The target is an adenosylmethionine decarboxylase from Actinomycetota, or possibly one domain of it: MRLYAMDAWVRRPAVLTDVGTLRTSMYAAAEAGGATVVGEEFFVFPNGAVTGVLVLAQSHLSIHTWPELSLANVDLLSYGELRGDVVLRVLEERLDVERMNVTCIERAVG

The starting binder is a nanobody: EVQLVESGGGVVQPGGSLRLSCVASRINVGNSQMAWYRQTPGNQRDWLATIYPGDLTVYADSVKGRFTVSRDNAKNTVYLQMNSLRPEDTALYYCRDKLGNYWGQGTLVTVSS

Folding the sequences together gives this model.
């Protein structure tokens, strides 16, 4: 399985303090990639930054935002039929990403 | 044995509207993740919309703003309201119970100019 680490710089940093939009964007990305969401946790810091996690059926999708840097750090563990490329593409579109870096790490499965 | 039965498909002109229904048996749609998909010949099923317990709704970008998923717990039914239909919306439409992985038989929507 693969762990994707995406660093995404967004054009409009206001989205990075909008927990509602971030939550909906993560759900849509997970659904588009073929994941089933089984749990969630979101926390809004005093400065408006958001940390959010979706628990997926066999994996996870997380975000940590840095509004002052216009930056979101996204982690996706992709396993089996989950389309990690689709998940990240949907997030790129919904968050209006200007530029991004993606690193992929192989994880042991057995 | 969970059964999902879609209905409400038909022929409609571009710009028109249809409401699809998915009647479920042996599951409670109010406690389920219910989703709509569509399929054109020779292609995989495309995800369109999901309604979660607690009524969170999520949509694919291709239909956001035009389609609305909802449910009626008393009738154990999930709906897909489709507005501003386009020829590319022509497809076989399925409902699905995502956690149980049950599918309906589908209902055909044809949007013809």
């Amino acid at each position: 399985m693969r762990l994707y680490a995406m660093d995404a710089w967004v054009r409009r940093p206001a989205v990075l303090t909008d927990v509602g939009t971030l939550r909906t964007s993560m759900y849509a990305a997970a659904e588009a990639g073929g994941a089933t969401v089984v749990g969630e946790e979101f926390f809004v810091f005093p400065n408006g930054a958001v940390t959010g996690v979706l628990v997926l059926a066999q994996s996870h999708l997380s975000i940590h935002t840095w509004p002052e840097l216009s930056l979101a750090n996204v982690d996706l563990l992709s396993y089996g039929e989950l389309r990690g490329d689709v998940v990240l593409r949907v997030l790129e579109e919904r968050l209006d990403v200007e530029r991004m870096n993606v690193t992929c790490i192989e994880r042991a499965v057995g | 044995e969970v059964q999902l039965v879609e209905s409400g498909g038909g022929v409609v002109q571009p710009g028109g509207s249809l409401r699809l229904s998915c009647v479920a048996s042996r599951i409670n749609v109010g406690n389920s993740q219910m989703a709509w998909y569509r399929q054109t010949p020779g292609n995989q099923r495309d995800w369109l919309a999901t309604i979660y317990p607690g009524d969170l709704t999520v949509y694919a970008d291709s239909v956001k703003g035009r389609f609305t998923v909802s449910r009626d717990n008393a009738k154990n039914t999930v709906y897909l309201q489709m507005n501003s239909l386009r020829p590319e919306d022509t497809a076989l439409y399925y409902c699905r119970d995502k956690l149980g992985n049950y599918w309906g038989q589908g209902t055909l929507v044809t949007v013809s100019s």

The site on the target takes in a helix bearing Arg23, Thr24, Tyr27, Ala28, Glu31 and Ala32, the loop residues Ala35 and Thr36, the strand residues Val37 and Val38, and Glu93 and Arg94 on another helix. Numbering runs sequentially along each chain, with no antibody scheme. All structures and outcomes here are computed, and none has been measured.

## Trial 1: V58I

The binder's Val58, in CDR2, rests against the target's Tyr27 and Ala28. How would binding shift with V58I?

It would probably stay about the same, so the starting design remains the current lead. Ile58 keeps these contacts and reaches the target's Thr24, while the binder's Tyr52 stops packing against Glu31. There seems to be room for an extra carbon, but little reward for it.

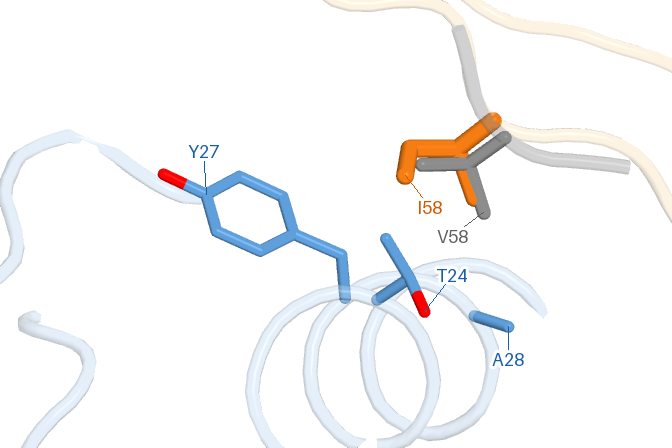
V58I near the target's Thr24, Tyr27 and Ala28, with the old side chain gray, the new one orange and target residues blue. Each close-up shows one of several predicted models, with close polar atoms joined by dashes; the text goes by what most predictions agree on, which may be fewer bonds.

## Trial 2: L56F

Leu56, also in the binder's CDR2, leans on the target's Tyr27. True or false: with L56F, does the binder fall behind the current lead?

False; it is predicted to bind far better, and becomes the current lead. Phe56 lies against both Arg23 and Tyr27 of the target. Elsewhere, the binder's Lys98 gains contact with Thr36, and its Tyr52 loses its packing against Glu31. A broad, flat ring probably suits a surface formed by a tyrosine and a long arginine side chain.

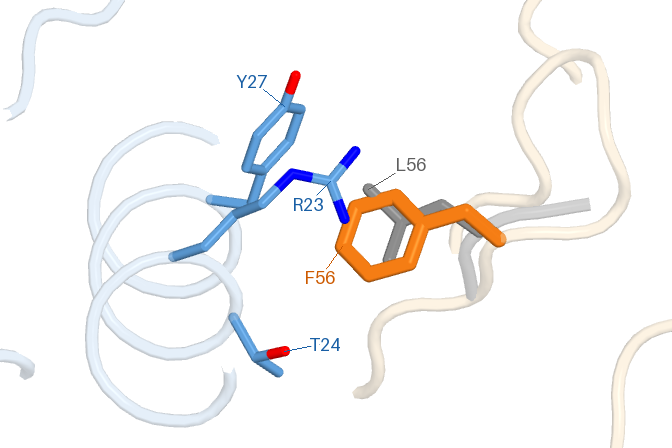
L56F beside the target's Arg23, Thr24 and Tyr27.

## Trial 3: Q33N

The binder's Gln33, in CDR1, hydrogen-bonds to the backbone of the target's Val37. Does Q33N strengthen binding?

No, predicted binding gets much weaker, and the binder cannot be placed reliably on the target. Asparagine has the same amide on a chain one carbon shorter, so it may fall short of the strand.

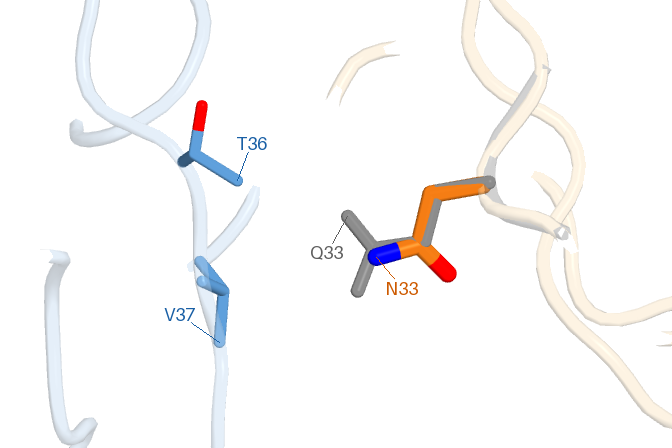
Q33N laid onto the earlier design's pose, near the target's Thr36 and Val37.

## Trial 4: T50Q

Thr50, in the binder's CDR2, sits against the target's Glu31 and hydrogen-bonds to it. What would you predict for target engagement with T50Q?

Probably much weaker engagement. No dependable binding arrangement emerges. Glutamine can also donate a hydrogen bond, but it may be too long for the space that threonine fills.

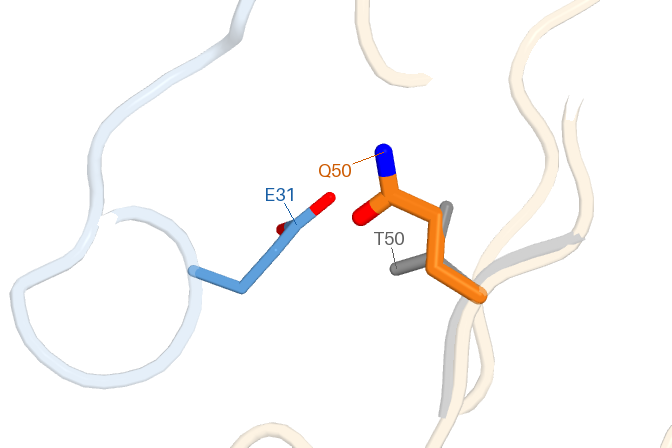
T50Q laid onto the earlier design's pose, beside the target's Glu31.

## Trial 5: F56R

The binder's Phe56 covers the target's Arg23 and Tyr27. How would binding change if the binder took on F56R?

It would likely weaken sharply, and the binder's position becomes uncertain. Arginine trades the nonpolar ring for a flexible, positively charged side chain, which the target's Arg23 may repel.

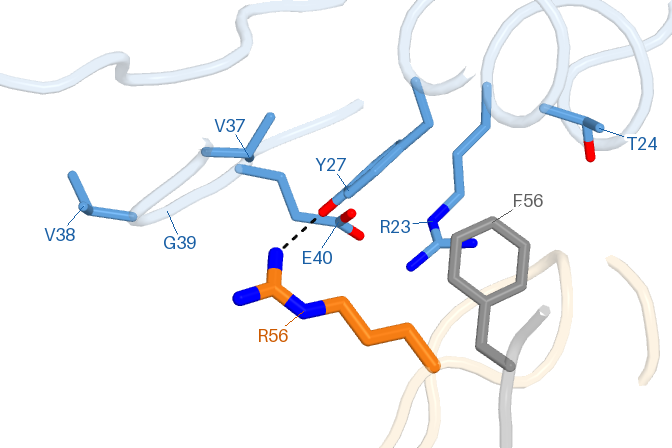
F56R with the target's Arg23, Thr24, Tyr27 and Val37 through Glu40.

## Trial 6: Y52P

Tyr52, in the binder's CDR2, lies against the target's Tyr27 and hydrogen-bonds to Glu31. Is it true that Y52P leaves the binder behind the current lead?

True, it is predicted to bind far less well. Pro52 only grazes Tyr27 and makes no hydrogen bond to Glu31, although the binder's Phe56 picks up Thr24. Losing the ring and its hydroxyl is the likely cause, and proline may also strain the loop.

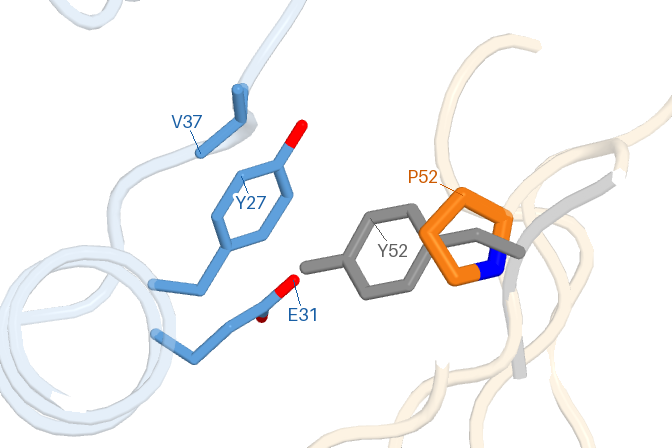
Y52P near the target's Tyr27, Glu31 and Val37.

## Trial 7: T50V

The binder's Thr50 meets the target's Glu31 through both packing and a hydrogen bond. Does T50V make binding stronger?

No, predicted binding stays about the same, and the current lead keeps threonine. Val50 still nestles against Glu31, without the hydrogen bond. Valine is nearly threonine's shape, with a methyl in place of the hydroxyl, which suggests that fit matters more here than that bond.

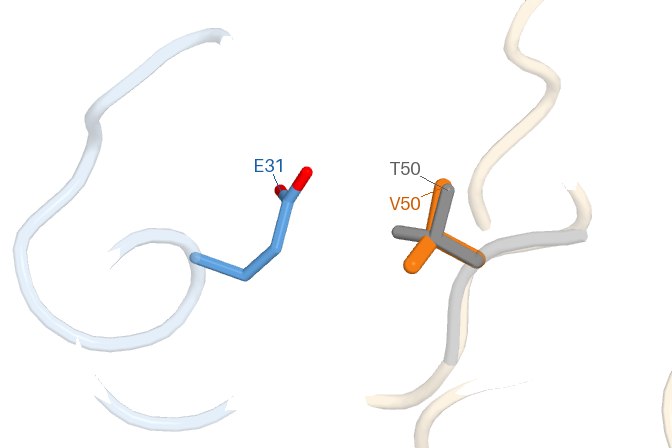
T50V beside the target's Glu31.

## Trial 8: F56N

The ring of the binder's Phe56 rests on the target's Arg23 and Tyr27. What consequence would you expect from F56N?

Probably far weaker engagement. Asn56 just brushes Arg23 and no longer lies against Tyr27. A short polar side chain seems unable to cover the patch that the ring buries.

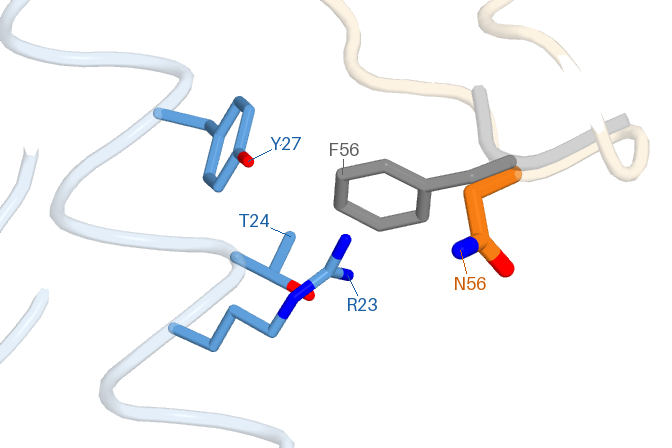
F56N near the target's Arg23, Thr24 and Tyr27.

## Trial 9: F56E

The binder's Phe56 touches the target's Tyr27 and the positively charged Arg23. How would binding respond to F56E?

It would likely weaken greatly, and no trustworthy complex is predicted. Glutamate could in principle pair with Arg23, but that possibility apparently does not make up for the lost aromatic surface.

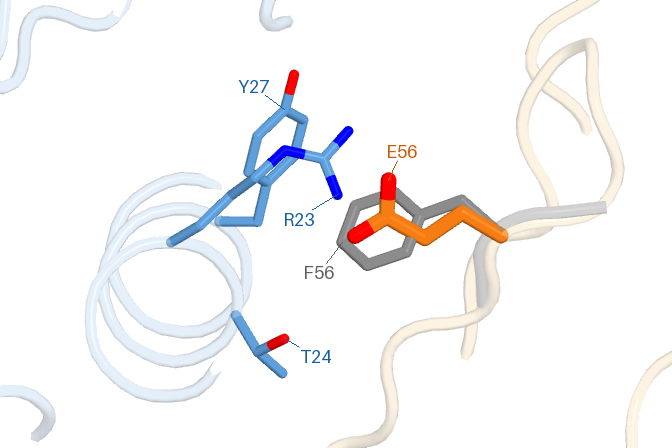
F56E laid onto the earlier design's pose, near the target's Arg23, Thr24 and Tyr27.

## Trial 10: Q33E

The binder's Gln33 reaches the target's backbone at Val37 with a hydrogen bond. True or false: does Q33E make the binder poorer than the current lead?

True, it is expected to bind much less well, with no settled position on the target. Glutamate matches glutamine in length, but its charged tip cannot donate a hydrogen bond to a backbone carbonyl. The target's nearby Glu31 may repel it as well.

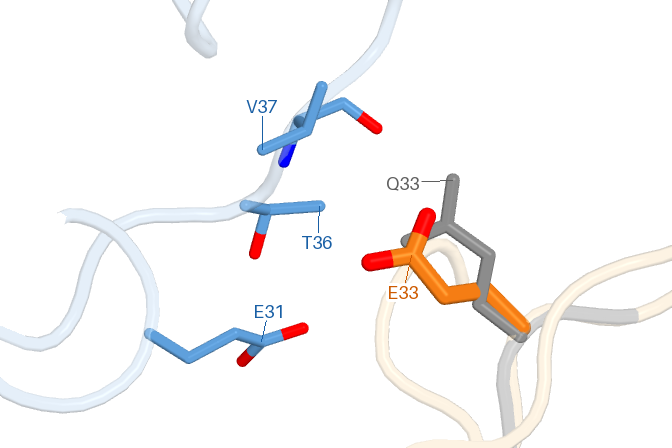
Q33E laid onto the earlier design's pose, near the target's Glu31, Thr36 and Val37.

## Trial 11: T50E

Thr50 of the binder is in direct contact with the target's Glu31, hydrogen bond included. Does T50E improve binding?

No, computed binding gets far weaker, and the binder's placement is unreliable. Glutamate puts a negative charge next to another. Since neutral glutamine also fares badly here, length may be as much to blame as charge.

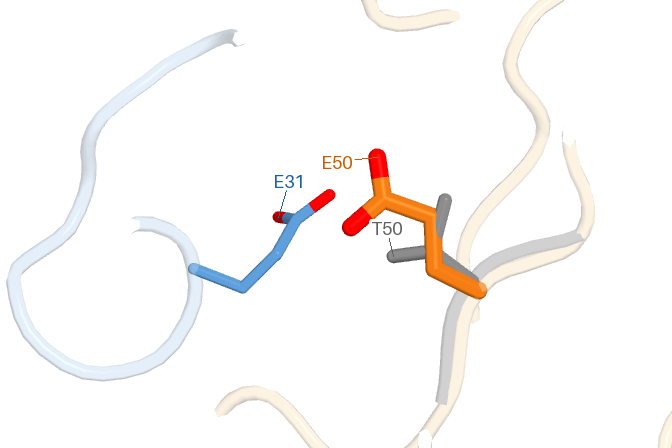
T50E laid onto the earlier design's pose, beside the target's Glu31.

## Trial 12: Q33R

The binder's Gln33 links CDR1 to the target's strand by a hydrogen bond to the Val37 backbone. What does Q33R do to target engagement?

It probably weakens it greatly. Arg33 still hydrogen-bonds to that backbone, but the binder's Val58 loses contact with the target's Ala28. The contacts do not fully explain so large a drop; the longer side chain may nudge the binder out of place.

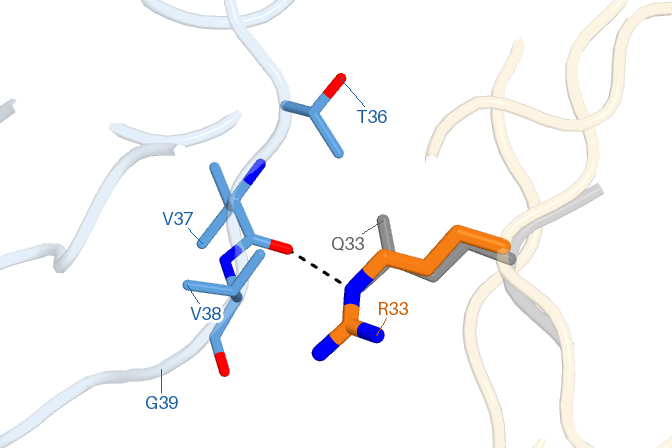
Q33R near the target's Thr36, Val37, Val38 and Gly39.

## Trial 13: Q33F

Gln33 offers the binder a polar contact with the backbone of the target's Val37. Which way would binding move with Q33F?

It would likely fall steeply, and how the binder would sit is left in doubt. Phenylalanine is bulky and has no polar group, so it probably crowds the strand while leaving its backbone without a partner.

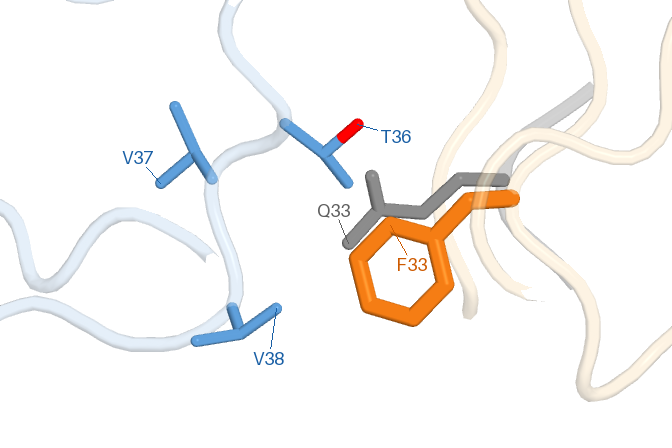
Q33F near the target's Thr36, Val37 and Val38.

## Trial 14: Y52V

The binder's Tyr52 bridges the target's Tyr27, by packing, and Glu31, by a hydrogen bond. Is it true that with Y52V the binder no longer matches the current lead?

True, it is predicted to bind much less well. Val52 hardly reaches Tyr27 and cannot hydrogen-bond to Glu31, and a new hydrogen bond from the binder's Lys98 to Thr36 does not compensate. Valine lacks proline's backbone constraint, so the missing tyrosine side chain likely explains both losses.

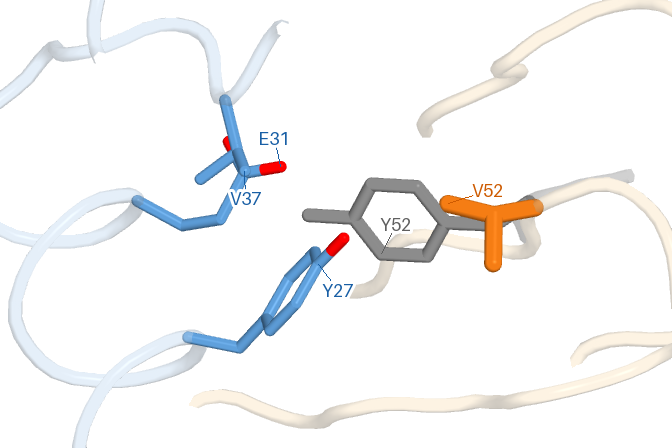
Y52V near the target's Tyr27, Glu31 and Val37.

## Trial 15: Y59D

Tyr59, in the binder's CDR2, hydrogen-bonds through its backbone to the target's Arg94. Does Y59D strengthen binding?

Yes, it is predicted to strengthen binding, and the current lead now carries L56F+Y59D. Asp59 keeps the backbone hydrogen bond. The binder's Lys64 no longer sits close to the like-charged Arg94, and its Val58 loses contact with Tyr27. The new side chain makes no direct contact with the target, so the benefit may be indirect, through reduced repulsion around Arg94.

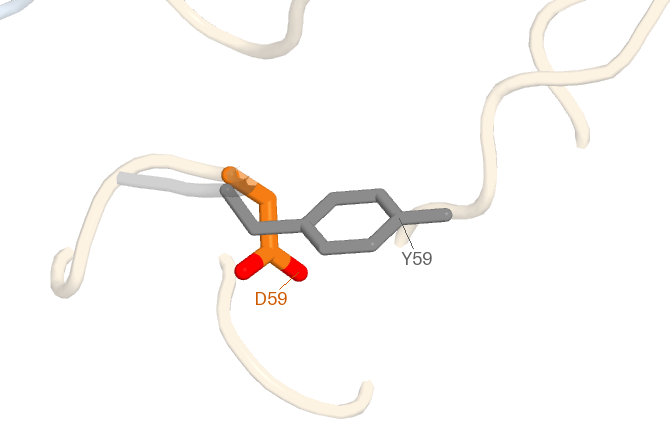
Y59D, with no target residue close enough to be drawn.

## Trial 16: F56T

In the current lead, the binder's Phe56 still lies across the target's Arg23 and Tyr27. What would you predict for engagement with F56T?

Probably much weaker engagement. Thr56 makes only glancing contact with Arg23 and loses Tyr27, although the binder's Lys98 gains packing against Glu31. Like asparagine, threonine appears too small and polar for this patch.

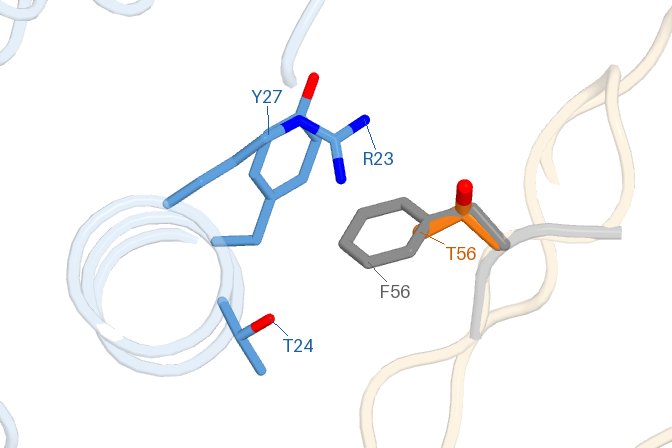
F56T near the target's Arg23, Thr24 and Tyr27.

## Trial 17: F56L

The binder's Phe56 presses against the target's Arg23 and Tyr27. How would binding shift if F56L restored the starting residue?

It would likely weaken, though less severely than with the polar or charged replacements. Leu56 touches both Arg23 and Tyr27 here, so simply reaching them does not explain phenylalanine's advantage. The larger, flatter ring probably fits them more closely.

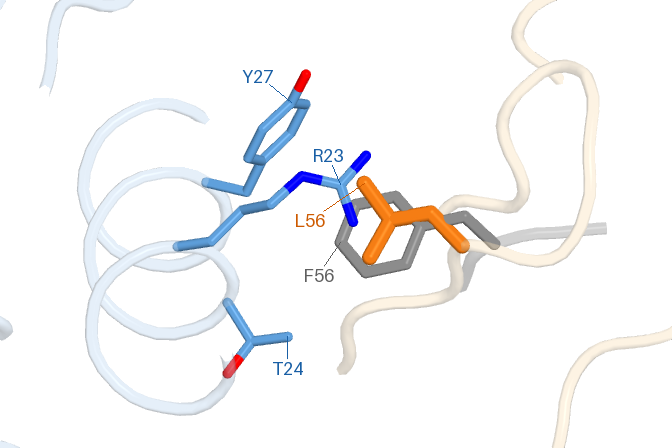
F56L beside the target's Arg23, Thr24 and Tyr27.

## Trial 18: T50L

The binder's Thr50 tucks against the target's Glu31 and hydrogen-bonds to it. True or false: does T50L put the binder behind the current lead?

True, it is expected to bind far less well. Leu50 touches Glu31 without a hydrogen bond, and the binder's framework residue Trp47 loses contact with the target's Ala28. Valine does without that bond at no clear cost, so leucine's extra bulk is the likelier problem.

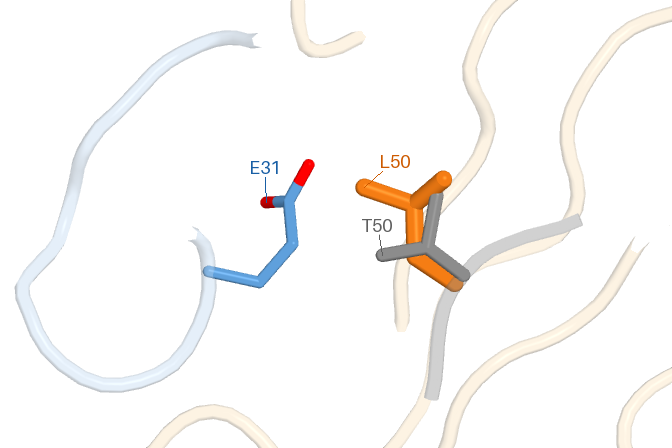
T50L beside the target's Glu31.

## Trial 19: Q33R

The binder's Gln33 retains its hydrogen bond to the backbone of the target's Val37. Does Q33R strengthen binding now that Asp59 is present?

No, predicted binding again gets much weaker. Arg33 hydrogen-bonds to the backbone of both Val37 and Val38, so the contacts do not account for the loss. Arginine's size or charge may cost more than those bonds return.

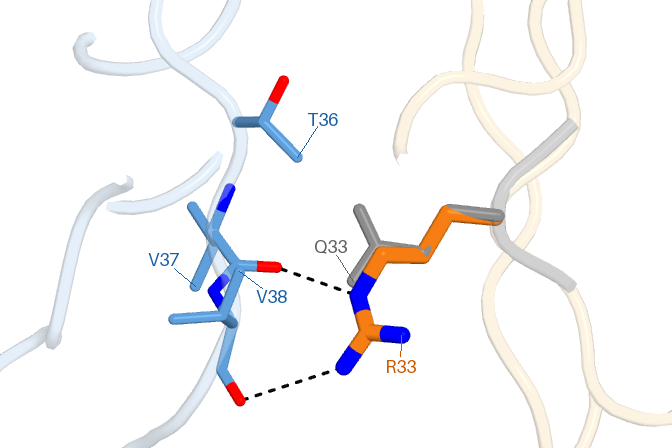
Q33R near the target's Thr36, Val37 and Val38.

## What the target wants

The best design overall carries L56F+Y59D. It is predicted to bind far better than the starting nanobody, with a confidently modelled interface: EVQLVESGGGVVQPGGSLRLSCVASRINVGNSQMAWYRQTPGNQRDWLATIYPGDFTVDADSVKGRFTVSRDNAKNTVYLQMNSLRPEDTALYYCRDKLGNYWGQGTLVTVSS

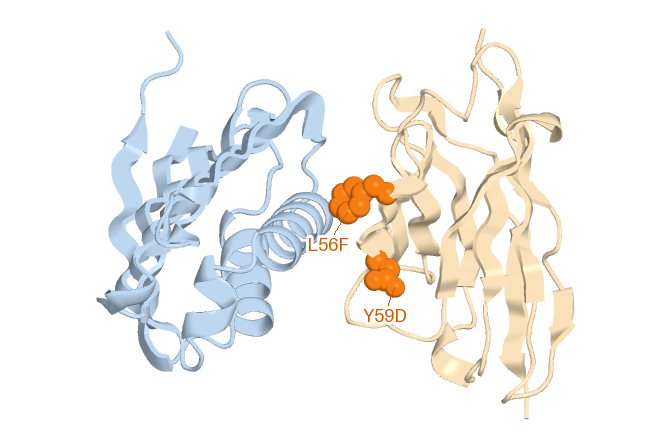
The whole final complex, with the target pale blue, the binder pale orange and the side chains that differ from the start shown as orange spheres.

The predictions favor aromatic rings against the target's helix. Phenylalanine is the best residue tried at binder position 56, over Arg23 and Tyr27, with leucine a weaker substitute. Tyrosine is favored at position 52, where it meets Tyr27 and hydrogen-bonds to Glu31. Position 50, also against Glu31, suits a compact, branched side chain such as threonine or valine, and position 58 accepts valine or isoleucine.

At the target's strand, the predictions favor glutamine at binder position 33, apparently for its neutral amide at just the length to reach the Val37 backbone. Near the target's Arg94, they prefer aspartate to tyrosine at position 59.

The modelled interface also rests on binder residues that no trial changes, so their best side chains remain unknown. Trp47 lies on the target's Ala28, Glu31 and Ala32. Asp61 forms a salt bridge with Arg94, though it sits close to the like-charged Glu93. Lys98, in CDR3, forms a salt bridge with Glu31, hydrogen-bonds to the Ala35 backbone and touches Thr36.

The predictions argue against small polar or charged residues at binder position 56, small replacements at 52, longer side chains at 50, and shorter, charged or bulky substitutes at 33.